Fitting a minibinder to a surface that is part charged and part greasy

A site that offers both charged side chains and exposed aromatic rings poses a double problem. Charges give up their water reluctantly and need well-placed partners, while rings need a close nonpolar fit. The target here, a ribbon-helix-helix domain antitoxin protein from a Bacteroidales toxin-antitoxin system, presented both kinds of surface to a 94-residue minibinder. All structures and binding outcomes below came from computer models of the complex, and none was measured.

Target sequence: MGRNKFAQKEIDEISRLLRLKNAGNRKQQKEIRHELRVEYEFNISDFNEQGKAFGPDELRLALDRGAIEVLDDATIADMKAKRLRDKAHDEALRQRESPADATTDWQQVMKEWESWQARQPAKPAVSPEEPTA

Starting binder: SSAEEIAAKLVEDILEEVRKGSEKGIFKAFAKEMKKAAEHGPEAFQLVVQFFKILARHSSRRFMEKLVDEVAKYSAPEVVNYLDNIVDDHFERQ

Backbone model:
Amino acid sequence: MGRNKFAQKEIDEISRLLRLKNAGNRKQQKEIRHELRVEYEFNISDFNEQGKAFGPDELRLALDRGAIEVLDDATIADMKAKRLRDKAHDEALRQRESPADATTDWQQVMKEWESWQARQPAKPAVSPEEPTA
Amino acid sequence: SSAEEIAAKLVEDILEEVRKGSEKGIFKAFAKEMKKAAEHGPEAFQLVVQFFKILARHSSRRFMEKLVDEVAKYSAPEVVNYLDNIVDDHFERQ
Repeated sequence: MGRNKFAQKEIDEISRLLRLKNAGNRKQQKEIRHELRVEYEFNISDFNEQGKAFGPDELRLALDRGAIEVLDDATIADMKAKRLRDKAHDEALRQRESPADATTDWQQVMKEWESWQARQPAKPAVSPEEPTA
Repeated sequence: SSAEEIAAKLVEDILEEVRKGSEKGIFKAFAKEMKKAAEHGPEAFQLVVQFFKILARHSSRRFMEKLVDEVAKYSAPEVVNYLDNIVDDHFERQ
């Protein structure tokens, strides 16, 4: 899992990278997403729920709603040290390989899809049609 | 509801292409329904995205990348970027 707690300097650099990503072509976007994951353990998909290009404005909204927290440098340093120890421990215990050419397991896909749909809350009884723009 | 109808249509079309053994058909069916969902609204979009996430858990990275390549033929760059995020985050997680 990615981080959701950062120092202000980290947020500033993540914001800069997000702006560069949105200005780039698809290949540049992939490279910058990789940099965000490697340098900051920042996974855009953890915070991007609306299908827009995730940029500095979306980062600010995530901060405003508390999905991402800004903490002081000392607290972040301690958190990063703990994450590094935990990651090294997990690596030592787990050596798994993902099959590069695994064929899609459509039975599992459909089983999980049906299970996911069954867990969705029932929509409330619809009042008048929602207004369209 | 149109959102649920779009998701049901997607699954129906994909299963038909799976029965035919048509990988290209699967990609095209997904790409067309993703376009419809994105145009319809956030509820339909999120249903199709959820199916995509489930699909990523049971598919190779190469399959998922080809799928997004097909989406890129029909959908806006923002949709493509969103799906690329999901693929990259899923397969590069530690």

In the starting model, nonpolar residues from the binder's first four helices gathered around a target helix carrying Trp106, Val109, Met110, Trp113 and Trp116. Acidic residues on binder helices 4 and 5 faced a basic target helix carrying Arg26, Lys30, Arg33 and Arg37. Each trial mutated the running best, which at first was this starting design, and only a predicted improvement replaced it.

Following L55Y in trial 1, the complex was predicted to be less stable. Leu55, on binder helix 3, had rested against target Trp106 and Val109. Tyrosine kept Val109 but exchanged Trp106 for Thr104, and binder Val11 and Ile14 lost touch with target Met110 and Trp106, respectively. The larger ring with its polar hydroxyl probably fitted this nonpolar cluster poorly, and leucine stayed.

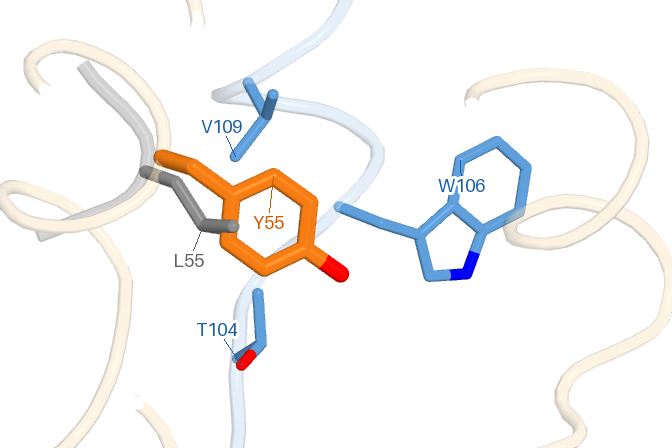
L55Y beside target Thr104, Trp106 and Val109, with the old side chain in gray, the new one in orange and target residues in blue. Dashes in these pictures mark polar contacts in a single prediction; only those that persist from model to model count as bonds in the text.

Here's my read on the prediction for D89L in trial 2: probably no real difference in affinity. Asp89, on binder helix 5, had formed a salt bridge with target Arg37 and hydrogen bonds with Ser45. Leucine gave these up and lay against target Arg37 and Asn43. Packing along the arginine may have compensated for the lost polar bonds. The mutation was not kept.

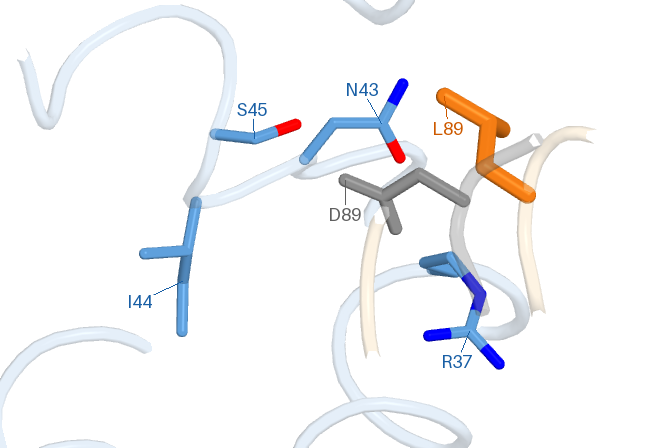
D89L with target Arg37, Asn43, Ile44 and Ser45.

In the S60W+D88W variant of trial 3, the binder's predicted hold on the target was weaker. Binder loop position 60 moved from target Asp101 to Ala102, Thr103 and Thr104. On helix 5, Asp88 had made salt bridges with target Lys30 and Arg33, whereas tryptophan simply leaned on Arg33 and His34. Binder Asp89 also lost its bridge to target Arg37. Lost charge pairing was a plausible cause, but neither mutation was tested alone, and both were dropped.

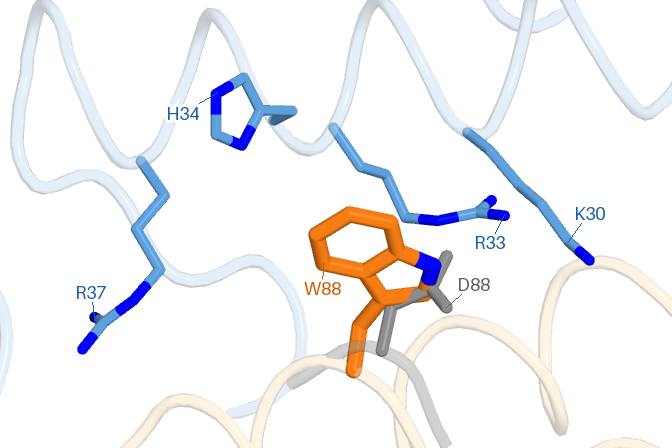
D88W with target Lys30, Arg33, His34 and Arg37.

With D88E in trial 4, the modelled complex was likely tighter than with the running best. Glutamate carries the same charge as aspartate on a chain one methylene longer, and its salt bridges went to target Arg33 and Arg37 in place of Lys30 and Arg33. Binder Asn81 gained a hydrogen bond to target Gln29, while binder Glu92 lost its bond to His34. The extra reach probably suited the arginines better. D88E was carried forward.

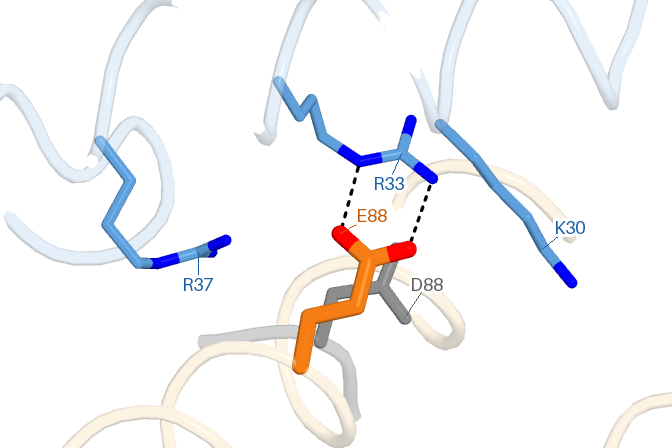
D88E with target Lys30, Arg33 and Arg37.

After D89N+E92R in trial 5, the computed complex was less stable. Both binder residues had formed salt bridges from helix 5 to target Arg37. Asn89 kept the hydrogen bond to target Ser45 but had no charge to offer, and Arg92 only grazed target Met1. Removing both acids and adding a positive charge near a basic surface probably cost attraction, though each mutation's share was unknown. Neither was kept.

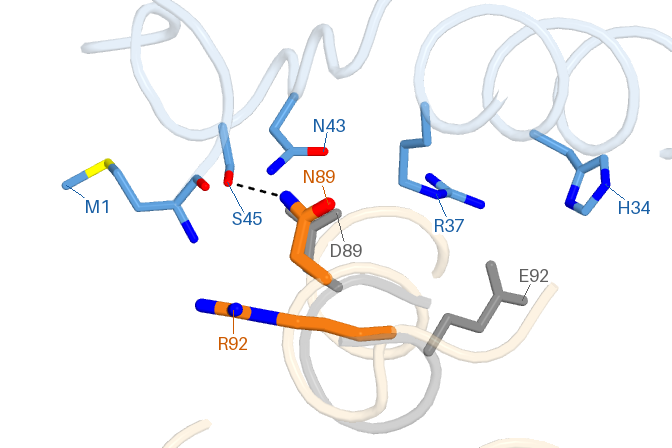
D89N+E92R with target Met1, His34, Arg37 and Ser45.

My read on N85Q in trial 6 was that predicted affinity probably did not change. Asn85, on binder helix 5, touched target Arg33, and the longer glutamine reached Ile44 as well. Meanwhile binder Asp84 lost its salt bridge to Arg33, so gain and loss may have cancelled. Asparagine remained.

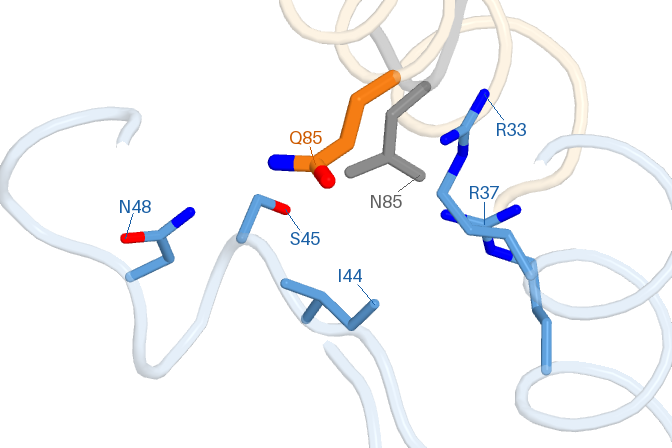
N85Q among target residues including Arg33 and Ile44.

In the H58Y variant of trial 7, the binder's modelled hold was unchanged. His58, on binder helix 3, lay against target Gln108, Val109 and Glu112, with a hydrogen bond to Glu112 and a backbone hydrogen bond to Asp105. Tyrosine reproduced all of this, suggesting that either polar ring could do the job. Histidine stayed.

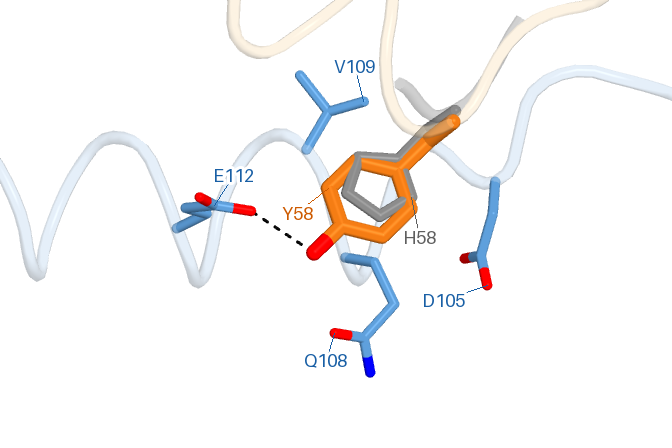
H58Y with target Asp105, Gln108, Val109 and Glu112.

The binder bearing I26K+L55Y in trial 8 formed a complex that was likely looser, by prediction, than with the running best. Ile26, on binder helix 2, had packed against target Trp106, which lysine hardly reached. Binder Tyr55 this time kept Trp106 and traded target Val109 for Thr104. Tyrosine had already been unfavorable alone, so the lysine's own cost could not be judged. Both were discarded.

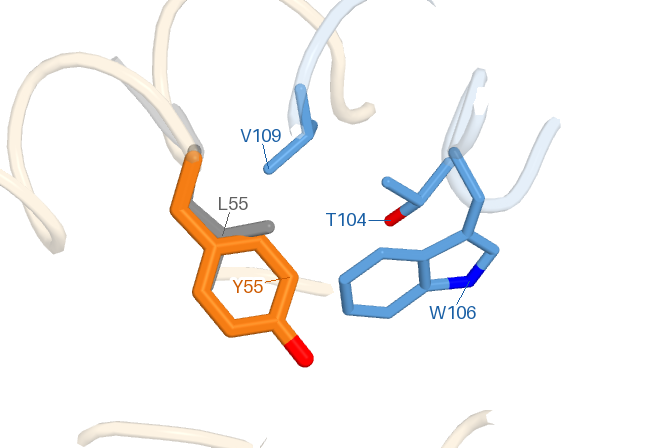
L55Y in trial 8, with target Thr104, Trp106 and Val109.

Following A72E+N85M in trial 9, the predicted complex was more stable. Ala72, on binder helix 4, had scarcely met target Arg26, and glutamate formed a salt bridge with it. Binder Met85 kept the asparagine's contact with target Arg33 and added Ile44. Glutamine had reached Ile44 without benefit, so any help from methionine presumably came from its nonpolar character. Either mutation or both could have been responsible, and both joined the running best.

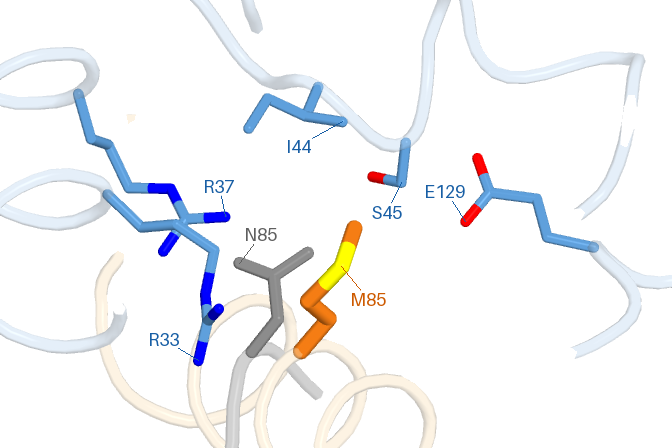
N85M with target Arg33, Arg37, Ile44 and Ser45.

I read Y82Q in trial 10 as a probable gain in predicted affinity. Tyr82, on binder helix 5, had touched the target in the starting model but made no lasting contact in the running best. Glutamine settled against target Gly51, and binder Asn81 switched its hydrogen bond from target Gln29 to Arg33, while binder Asp84 lost its bridge to that arginine. A slimmer, flexible side chain may have sat more easily beside the target loop. Y82Q was carried forward.

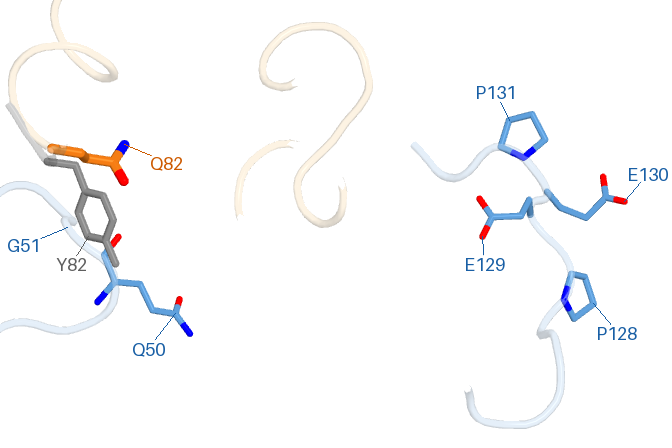
Y82Q near target residues including Gln50 and Gly51.

In the D89W variant of trial 11, the binder's predicted hold was far weaker. Binder Asp89 had paired with target Arg37 and hydrogen-bonded to Ser45, and tryptophan found no stable partner. Leucine had given up the same bonds harmlessly in an earlier design, so their loss alone was an incomplete explanation. More likely the bulky indole could not supply the replacement packing that leucine had.

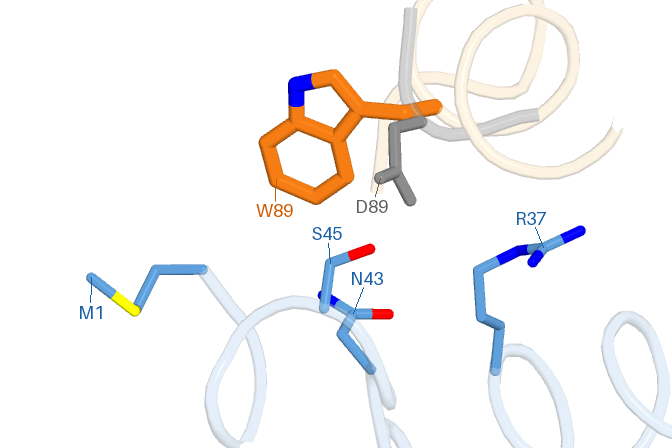
D89W with target Arg37, Asn43 and Ser45.

With L55I in trial 12, the modelled complex was likely no different from the running best. The binder's isoleucine kept target Trp106 but lost Val109, and it was not adopted. Binder Val11 and Ile14 lost the same contacts as in trial 1, so those losses probably did not explain tyrosine's penalty. An aliphatic side chain of about leucine's size seemed to be what mattered.

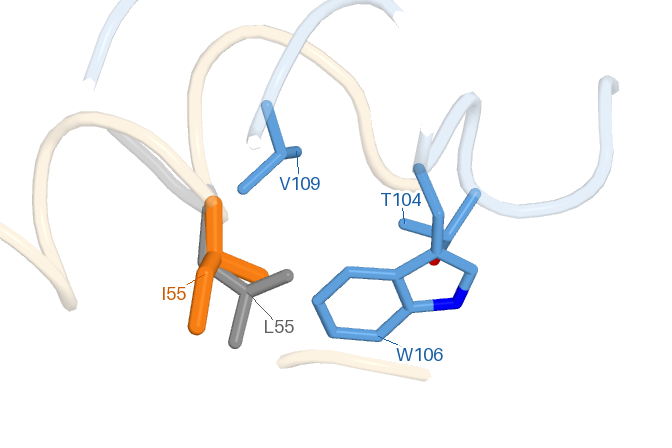
L55I with target Thr104, Trp106 and Val109.

After Q94E in trial 13, the complex was predicted to be about equally stable. The binder's terminal Gln94 had hydrogen-bonded to target Arg94. Glutamate instead formed a salt bridge with target Lys87 but also approached the like charge of target Glu41. Attraction and repulsion may have balanced, and glutamine stayed.

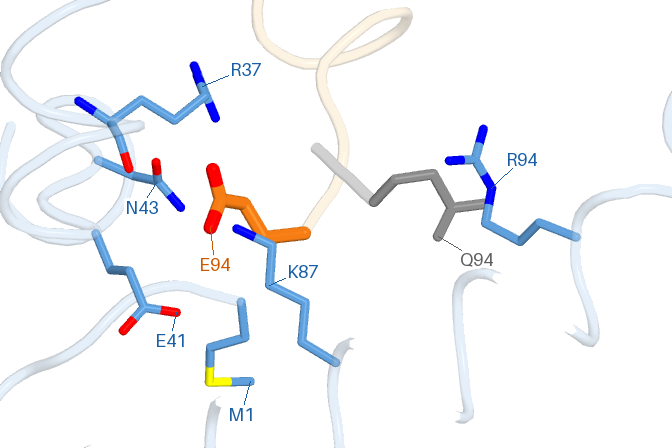
Q94E with target Glu41, Lys87 and Arg94.

My read on E72M+R93L in trial 14 was a probable loss in predicted affinity. Binder Met72 still touched target Arg26 but could not form the glutamate's salt bridge. In the binder's tail, Arg93 had lacked a consistent partner, and leucine reached target Arg37 and Asn43. The result fitted the idea that charge at position 72 was useful, although a cost from the leucine could not be excluded. Both were dropped.

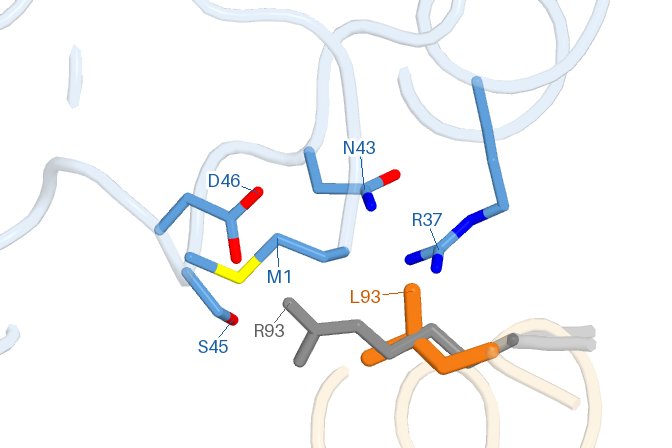
R93L near target residues including Arg37 and Asn43.

In the V80I variant of trial 15, the computed hold on the target was essentially unchanged. Val80, on binder helix 5, rested against target Arg26, and isoleucine did the same. Its extra carbon found no new partner, and valine was retained.

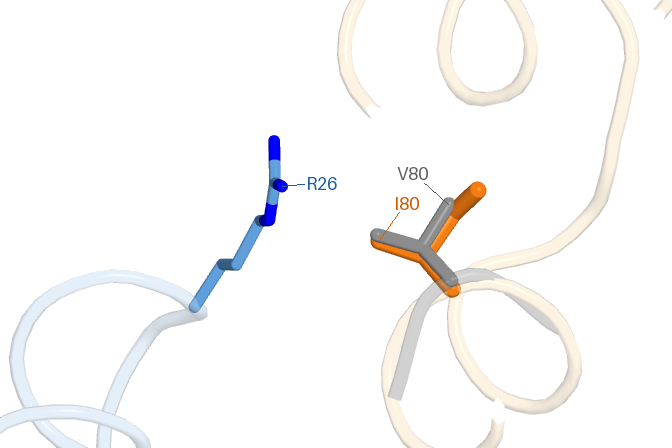
V80I with target Arg26.

The binder bearing E92D in trial 16 gave a modelled complex likely about as tight as the running best. The shorter acid on helix 5 kept its packing and salt bridge with target Arg37 but lost the hydrogen bond to His34. That bond therefore appeared dispensable while the charge pair survived. Glutamate stayed.

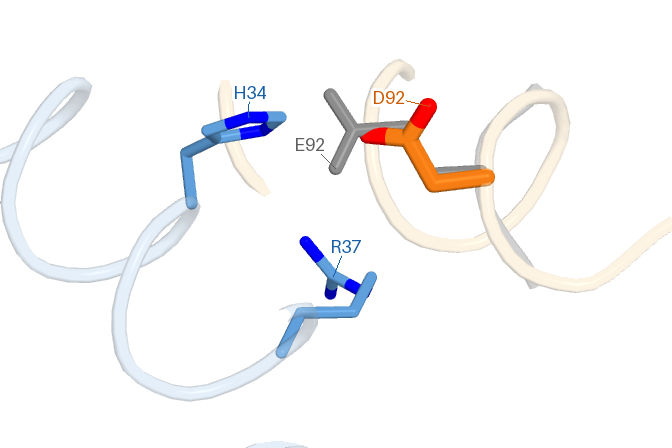
E92D with target His34 and Arg37.

Following L47V+E88R in trial 17, the predicted complex was far less stable. On binder helix 3, valine still touched target Trp113 and Trp116, as Leu47 had. Binder Arg88 lost the glutamate's salt bridge to target Arg33 and found no steady substitute. The whole binder shifted, with its Val11 and Phe51 leaving target Met110 and its Asp69 parting from target Arg26. Charge reversal opposite the basic helix was the likelier cause, though it was not isolated. Neither mutation was kept.

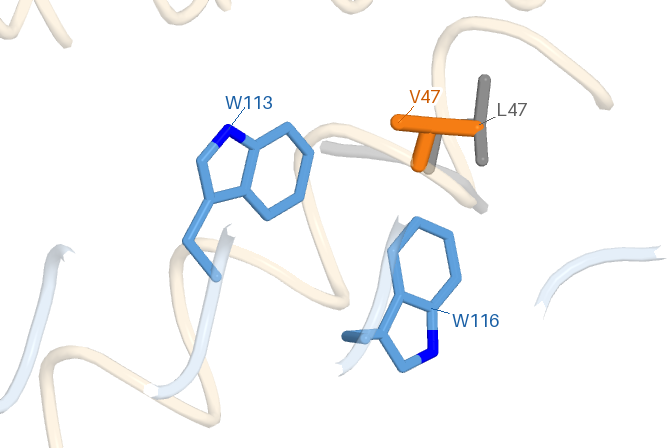
L47V with target Trp113 and Trp116, the old binder laid onto the new pose.

The overall best was the design from trial 10, carrying A72E+Y82Q+N85M+D88E. It was predicted to bind far better than the start, and its interface was modelled with confidence.

Final binder: SSAEEIAAKLVEDILEEVRKGSEKGIFKAFAKEMKKAAEHGPEAFQLVVQFFKILARHSSRRFMEKLVDEVEKYSAPEVVNQLDMIVEDHFERQ

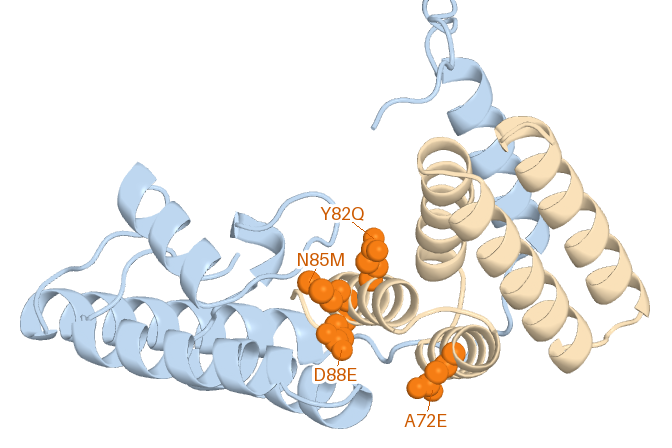
The whole final complex, with the target in pale blue, the binder in pale orange and the side chains of A72E+Y82Q+N85M+D88E as orange spheres.

Against the target's tryptophan-rich helix, the predictions favored keeping the nonpolar surface formed by binder Val11, Ile14, Leu15, Val18, Ile26, Leu47, Phe51, Ile54, Leu55 and Phe63, though most of these were never varied. Binder position 55 accepted leucine or isoleucine, and position 58 accepted histidine or tyrosine. No trial that altered this surface improved the design.

Against the basic helix, the predictions favored acids with enough reach: binder Asp69, Glu72 and Asp84 at target Arg26, binder Glu88 at Arg33, and binder Asp89 with either acid at 92 facing Arg37. They also favored glutamine over tyrosine at binder position 82, and methionine at 85 when introduced together with Glu72. They argued against tyrosine at 55, tryptophan at 89, and combinations that removed the acid at 72, 88 or 92, including those that put arginine opposite the target's own arginines.